Side-chain replacements at a nanobody interface

The target was a bacterial beta-lactamase hydrolase-like protein phosphatase-like domain-containing protein, or possibly one domain of it, and the binder was a 124-residue nanobody. All structures and binding effects described here were computed, and none was measured.

Target sequence: MNIRKLDDNFSATAQIMPDQVKAVAAAGYRSIVCARPDNEEFGQPSFAEVARAAEAEGLQIVHIPVSGGLGEEQIIRFHQAWEEVPKPVLGYCRSGARAGSLYATLNK

Starting design: DVQLVESGGGLVQPGGSLRLSCAASGFTSSTRVDSWFRQAPGKEREFIGAISTRGGRTYYAVSEKGRFTISRDNSKNTLYLQMNSLRPEDTAVYYCAALEPVGIGYTLKFKFYWGQGTLVTVSS

Modelled complex:
């Protein structure tokens, strides 16, 4: 699992497998944001599968799927999630790029 | 019951200013993102900008930056849109909206609420 730390409150990574969620919790993350739509790629775990693992570890999780450029709905949903969830947050998608783009909207 | 009620619309001359208000009530969460949209005749609803209720973080559509300002009065639970240098193409119904977290458990979910709208007409 190759995590890119953007600052003290947010990190981005590629797709998380359900069996990696214990390590996410052990690394000190308190919340997860999934920016990846379900069914993008063969063998991709669903959001629901990752969410069940997160809930088992006591982590909050939110699904803000982005399938192209960022729309206003995705941005508004991410801003609301940021107000609600405990930090630090780990964001993921296929590569982490979409999760990082959502985070970047907080500074505009 | 959740309510969002816009007011302050009306007729204004080009170059003029107008301040819209949106009174919010009935929300159960203190954490919310409030926003303004508009819909001109024959067009799709267009995002203007948003503000978080905690921390006052704002985000604007690129095209609206500089003329429109979003603010809140937390003591009145009221959202404002200050519009300056108005043009005829700003004629639209203006809507406030709110996104609130809902549900119980670890998976965060949201519900979007909309006001009824207030008409702004920019004409000489």

Residues are numbered sequentially along each chain. The starting nanobody lay across the target helix spanning Glu72 to Glu84. Its Val33, Phe47, Leu99 and Phe112 surrounded target Ile76, while Thr31 in CDR1 and Arg54 in CDR2 engaged target Glu84 and Glu83, respectively. CDR3 reached a neighbouring target strand, pairing with the backbone of Ile61 and setting the binder's Leu108 and Phe110 between strand and helix. Each variant was made from, and compared with, the best design up to that point, called the parent sequence.

1. Given L99S, L108E and F110K, the variant was expected to fall far short of the parent sequence in binding. These CDR3 positions had covered target Val62, Ile76 and Ala81, among other residues, and the altered binder could not be placed reliably. Polar and charged groups probably suited that nonpolar surface poorly, although no single replacement could be blamed.

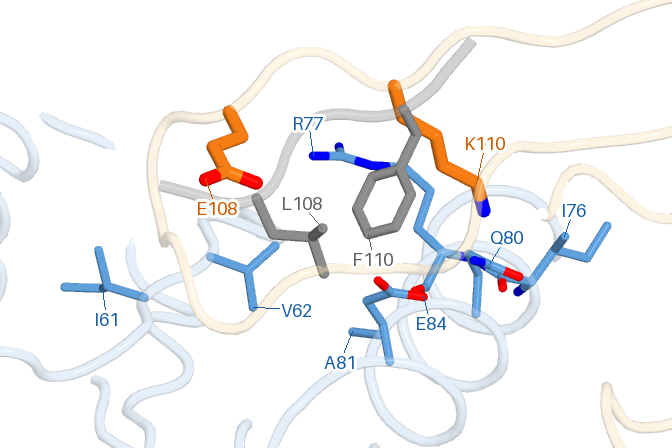
L108E and F110K laid onto the earlier pose near target Val62, Ala81 and Glu84, with old side chains gray, new ones orange and target residues blue. The close-ups each come from a single predicted structure, whose polar contacts are dashed; only those that persist from model to model count as bonds in the text.

2. The predicted effect of P101S and T107V was to strengthen binding, and both were carried forward. Ser101 kept the proline's contact with target Glu84 and added a hydrogen bond to it. Val107 lay against target Phe47 and Ile61, as threonine had, but offered these nonpolar residues a methyl in place of a hydroxyl. Either change could have helped.

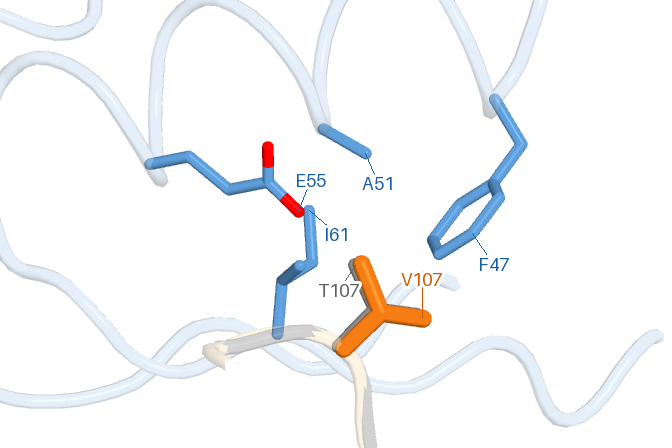
T107V beside target Phe47, Ala51, Glu55 and Ile61.

3. Calculation placed V33S about level with the parent sequence, which was retained. Valine had touched target Ile76, His79 and Gln80, whereas serine touched only Gln80 and made a backbone hydrogen bond to it. The polar contact may have offset the lost packing.

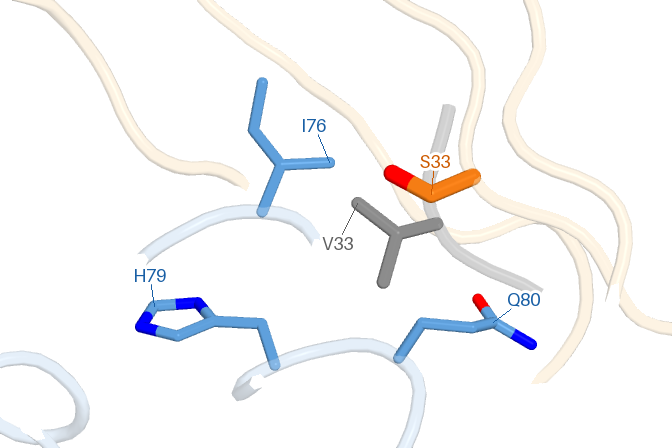
V33S beside target Ile76, His79 and Gln80.

4. The variant with Y59F and Y106G was predicted to bind more tightly and became the parent sequence. Phe59 kept target Ile75 and His79 and exchanged Thr105 for Ile76. Gly106 gave up the tyrosine's packing against target Glu55, Gly58 and Leu59, but preserved the backbone pairing with Ile61 and gained a backbone hydrogen bond to Glu55. The main chain thus appeared to matter more there than the ring.

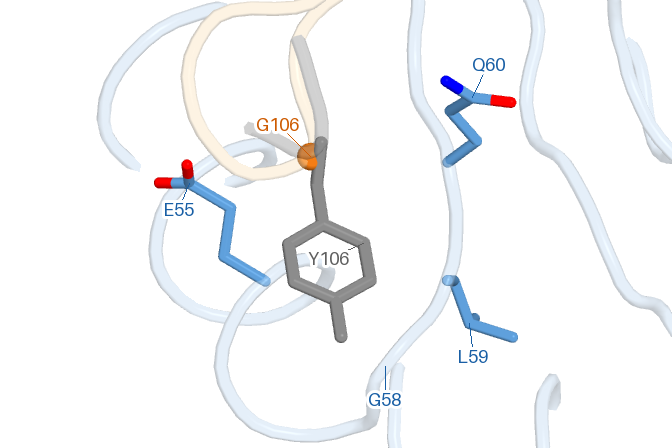
Y106G beside target Glu55, Gly58 and Leu59.

5. According to the prediction, the V33N variant bound better than the parent sequence, and it was adopted. Asparagine retained the contact with target Ile76 and the backbone hydrogen bond to Gln80, but no longer packed against His79 or Gln80. Binder Phe59 also reached target Glu72. Unlike serine, asparagine may have supplied polarity while remaining long enough to touch Ile76.

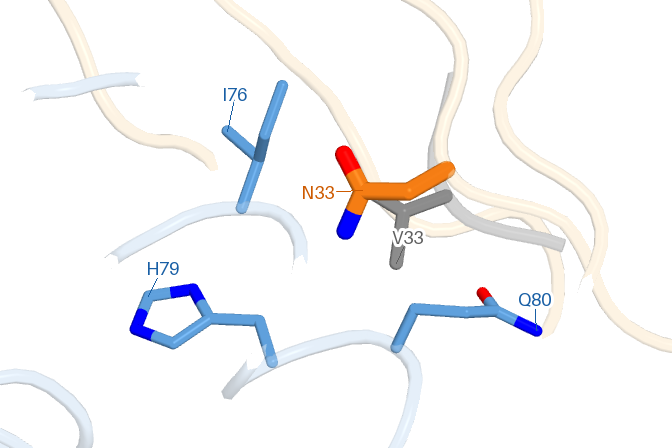
V33N beside target Ile76, His79 and Gln80.

6. Under T31I and D34E, the modelled interface became much weaker, and the pair was discarded. Thr31 had made hydrogen bonds to target Gln80 and Glu84, whereas isoleucine formed no lasting contact, nor did either residue at position 34. Binder Arg54 and Arg57 also lost contacts, although Arg32 gained a salt bridge to target Glu84. Loss of the threonine hydroxyl was a plausible cause, but was not tested alone.

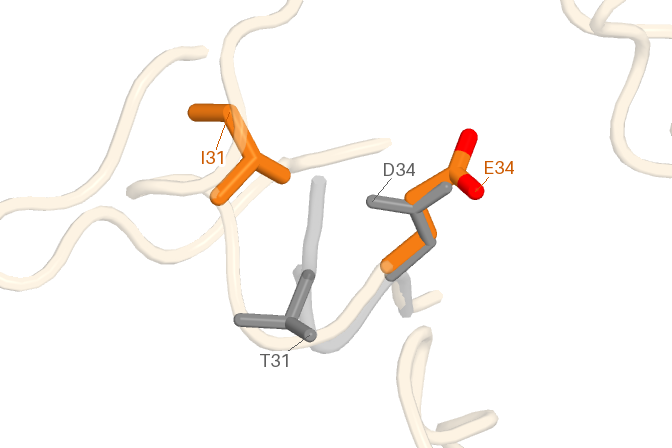
T31I and D34E, with the old binder laid onto the new pose.

7. With R57S, G106R and V107N, binding was expected to be far poorer, so the parent sequence stood. Arg57 had rested on target His79 and Leu106, Gly106 had paired with Ile61, and Val107 had covered target Phe47 and Ile61. No dependable pose emerged for the variant. Shortening residue 57, crowding the strand or placing an amide on a nonpolar patch could each have contributed.

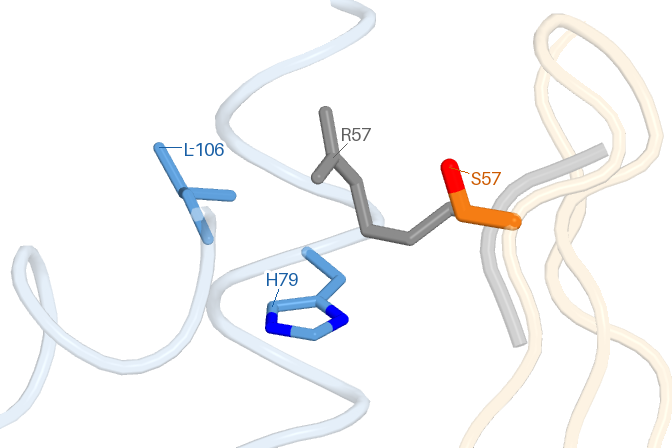
R57S laid onto the earlier pose beside target His79 and Leu106.

8. The computed effect of R32Y, R57D and G106Q was to weaken binding greatly, and none was kept. Arg32 had only grazed target Gln80, while Arg57 and Gly106 had bonded to the target backbone at Leu106 and Ile61. The variant's position on the target was uncertain. Removing two arginines and adding an aspartate may have disfavoured approach to a helix rich in glutamate.

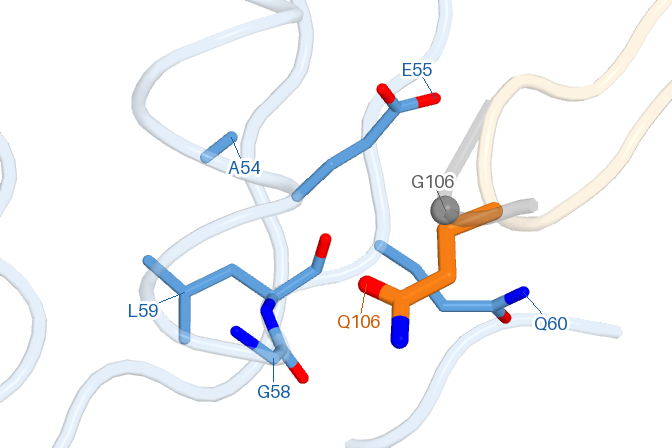
G106Q beside target Glu55, Gly58, Leu59 and Gln60.

9. Modelling ranked R32H with G105L far below the parent sequence, and both were dropped. Histidine, like arginine, merely brushed target Gln80, and the slight contact of residue 105 moved from target Glu55 to Gln60. Binder Arg54 lost its hydrogen bond to the backbone of target Glu83, but packing was gained elsewhere. The contacts did not explain so large a decline.

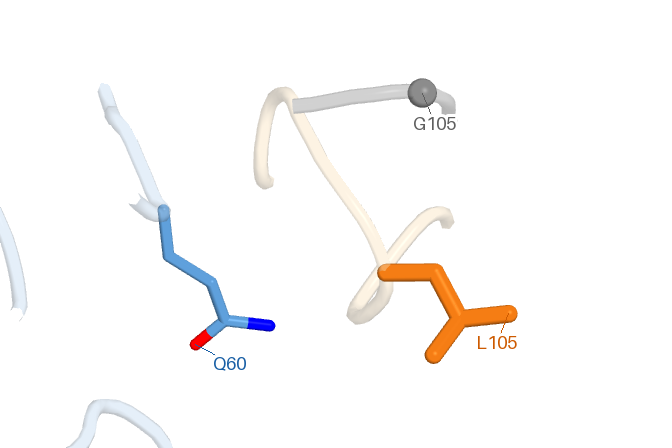
G105L near target Gln60, with the old binder laid onto the new pose.

10. F59Y was predicted to be about indistinguishable from the parent sequence in binding, and phenylalanine stayed. Both rings lay against target Ile75, with phenylalanine also touching Glu72 and tyrosine His79. The hydroxyl seemed unimportant, which pointed to Y106G as the likelier source of the gain in variant 4, although the background had since changed.

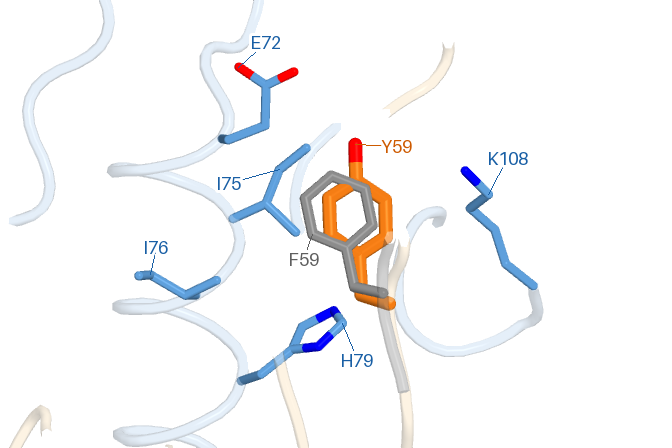
F59Y beside target Glu72, Ile75 and His79.

11. By prediction, the variant carrying R57H, L108I and F112N bound better, and it became the parent sequence. His57 still touched target Leu106, without the arginine's hydrogen bond or its contact with His79. Ile108 kept its hold on target Ile61 and Val62 and traded Ala81 and Glu84 for Val85. Asn112 scarcely reached target Arg77, against which phenylalanine had packed. Binder Arg54 and Gly55 gained backbone hydrogen bonds to target Glu83. These bonds and the more nonpolar setting of residue 108 may have outweighed the losses, but the replacements were not separated.

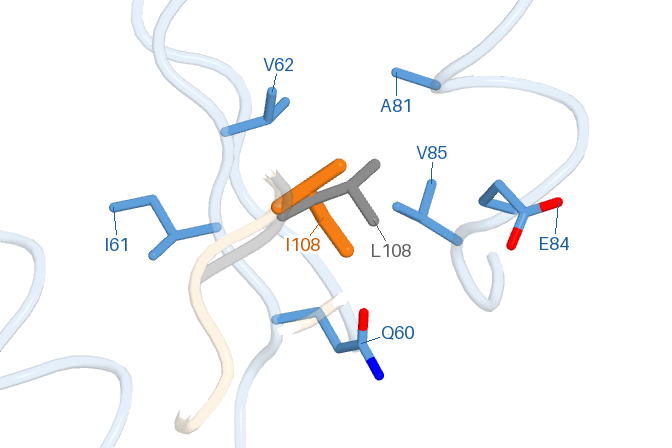
L108I among target Ile61, Val62, Ala81, Glu84 and Val85.

12. Under S52R, the computed interface became weaker, and serine was retained. Its hydrogen bond to target Glu83 gave way to a salt bridge, with added packing against His79. However, binder Arg54 and Gly55 lost their backbone bonds to Glu83, and His57 left target Leu106. The long side chain probably disturbed a close fit that was worth more than the new charge pair.

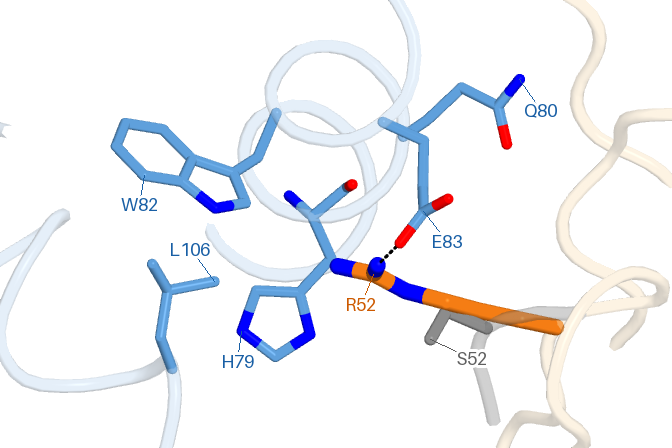
S52R beside target His79, Glu83 and Leu106.

13. Given R32N, the variant was expected to bind far less well than the parent sequence, and it was set aside. Arginine had lightly touched target Gln80 and Glu83, and asparagine only Gln80. Binder Gly55 lost its bond to Glu83 and Phe110 its contact with target Ala81, while Asn33 gained contacts. These shifts hardly accounted for the size of the loss. Arg32 may have supported the loop or attracted the acidic helix from a distance.

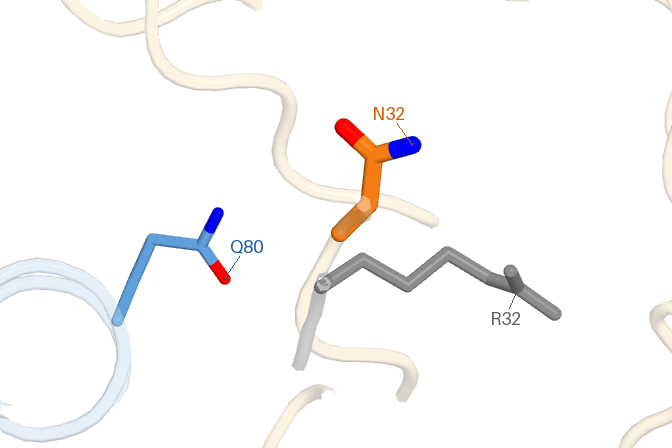
R32N near target Gln80.

14. Together, G55L, G56V and E100D were predicted to weaken binding, and they were not carried forward. Gly55 had bonded to target Glu83 and Gly56 had grazed it, but neither successor held a target contact. Binder Ser52 and Arg54 also lost interactions with Glu83, while residue 100 stayed at the fringe of target Gln80. The glycines may have permitted a turn that bulkier residues could not adopt.

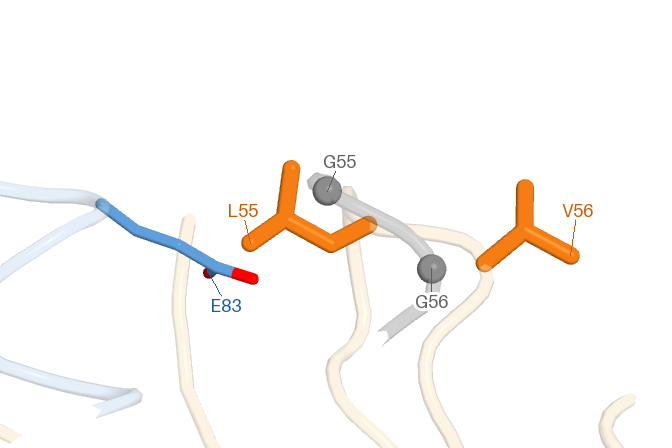
G55L and G56V near target Glu83.

15. Calculation put R54K, I108F and F110D far below the parent sequence, which remained in place. Arg54 had bonded to target Glu83, Ile108 had fitted against Val62 and Val85, and Phe110 had nestled among Val62, Ile64, Arg77, Gln80 and Ala81. No credible binding arrangement was found for the variant. A carboxylate in the ring's pocket seemed the likeliest liability, though the other replacements could have contributed.

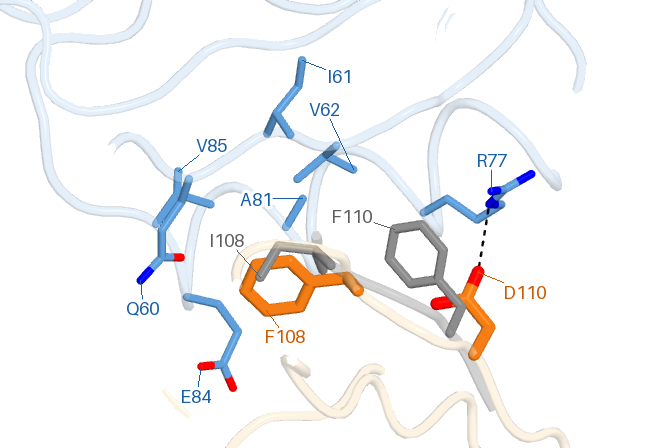
I108F and F110D laid onto the earlier pose near target Val62, Arg77, Ala81 and Val85.

16. T31N with S52A was predicted to give looser binding than the parent sequence, and neither was adopted. Asn31 preserved the hydrogen bond to target Glu84 and added a backbone bond to Gln80. Ala52 lost the serine's hold on target Glu83, the backbone bonds of binder Arg54 and Gly55 went with it, and His57 left target Leu106. The missing serine hydroxyl was therefore the more likely cause.

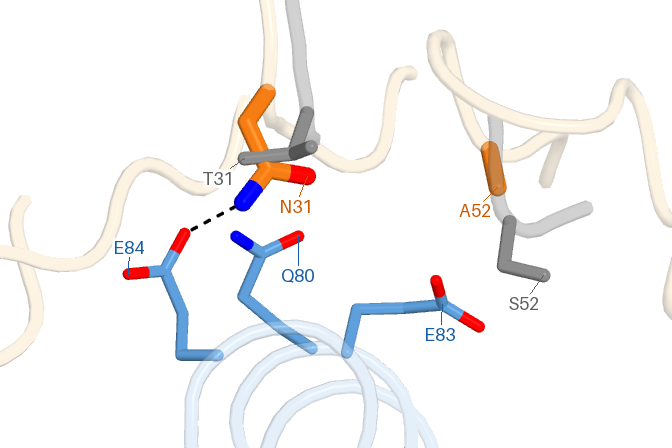
T31N and S52A beside target Gln80, Glu83 and Glu84.

The best design overall was variant 11, which differed from the start by V33N, R57H, Y59F, P101S, Y106G, T107V, L108I and F112N. Its predicted binding was far better than that of the starting design, and its interface was modelled with confidence.

Final design: DVQLVESGGGLVQPGGSLRLSCAASGFTSSTRNDSWFRQAPGKEREFIGAISTRGGHTFYAVSEKGRFTISRDNSKNTLYLQMNSLRPEDTAVYYCAALESVGIGGVIKFKNYWGQGTLVTVSS

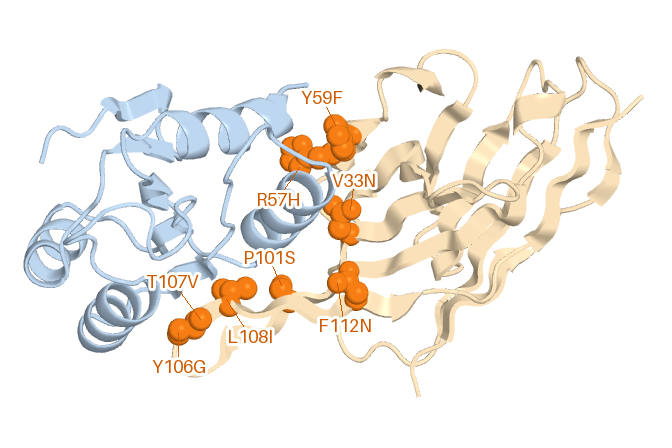
The final complex, with the target pale blue, the binder pale orange and the side chains that differ from the start as orange spheres.

For this target, the predictions favoured a nonpolar CDR3 face, with binder Leu99 on target Ile76, Val107 on target Phe47 and Ile61, and Ile108 and Phe110 around target Val62. Binder residues 106 and 108 paired with Ile61 through the backbone, for which glycine sufficed at 106. Along the helix, binder Phe47 covered target Ile76, and either phenylalanine or tyrosine at 59 served against Ile75.

The helix's polar residues were best met by compact hydrogen-bonding groups: binder Thr31 for Glu84, Asn33 and Ser101 for Gln80, and Ser52 with the backbone of residues 54 and 55 for Glu83. The predictions also favoured keeping binder Arg32 despite its slight contact, and avoiding arginine at 52 despite its salt bridge. On the less direct evidence of combined replacements, they argued against bulk at 55 and 56, nonpolar residues at 31 and 52, and polar or charged groups at 99, 107, 108 and 110.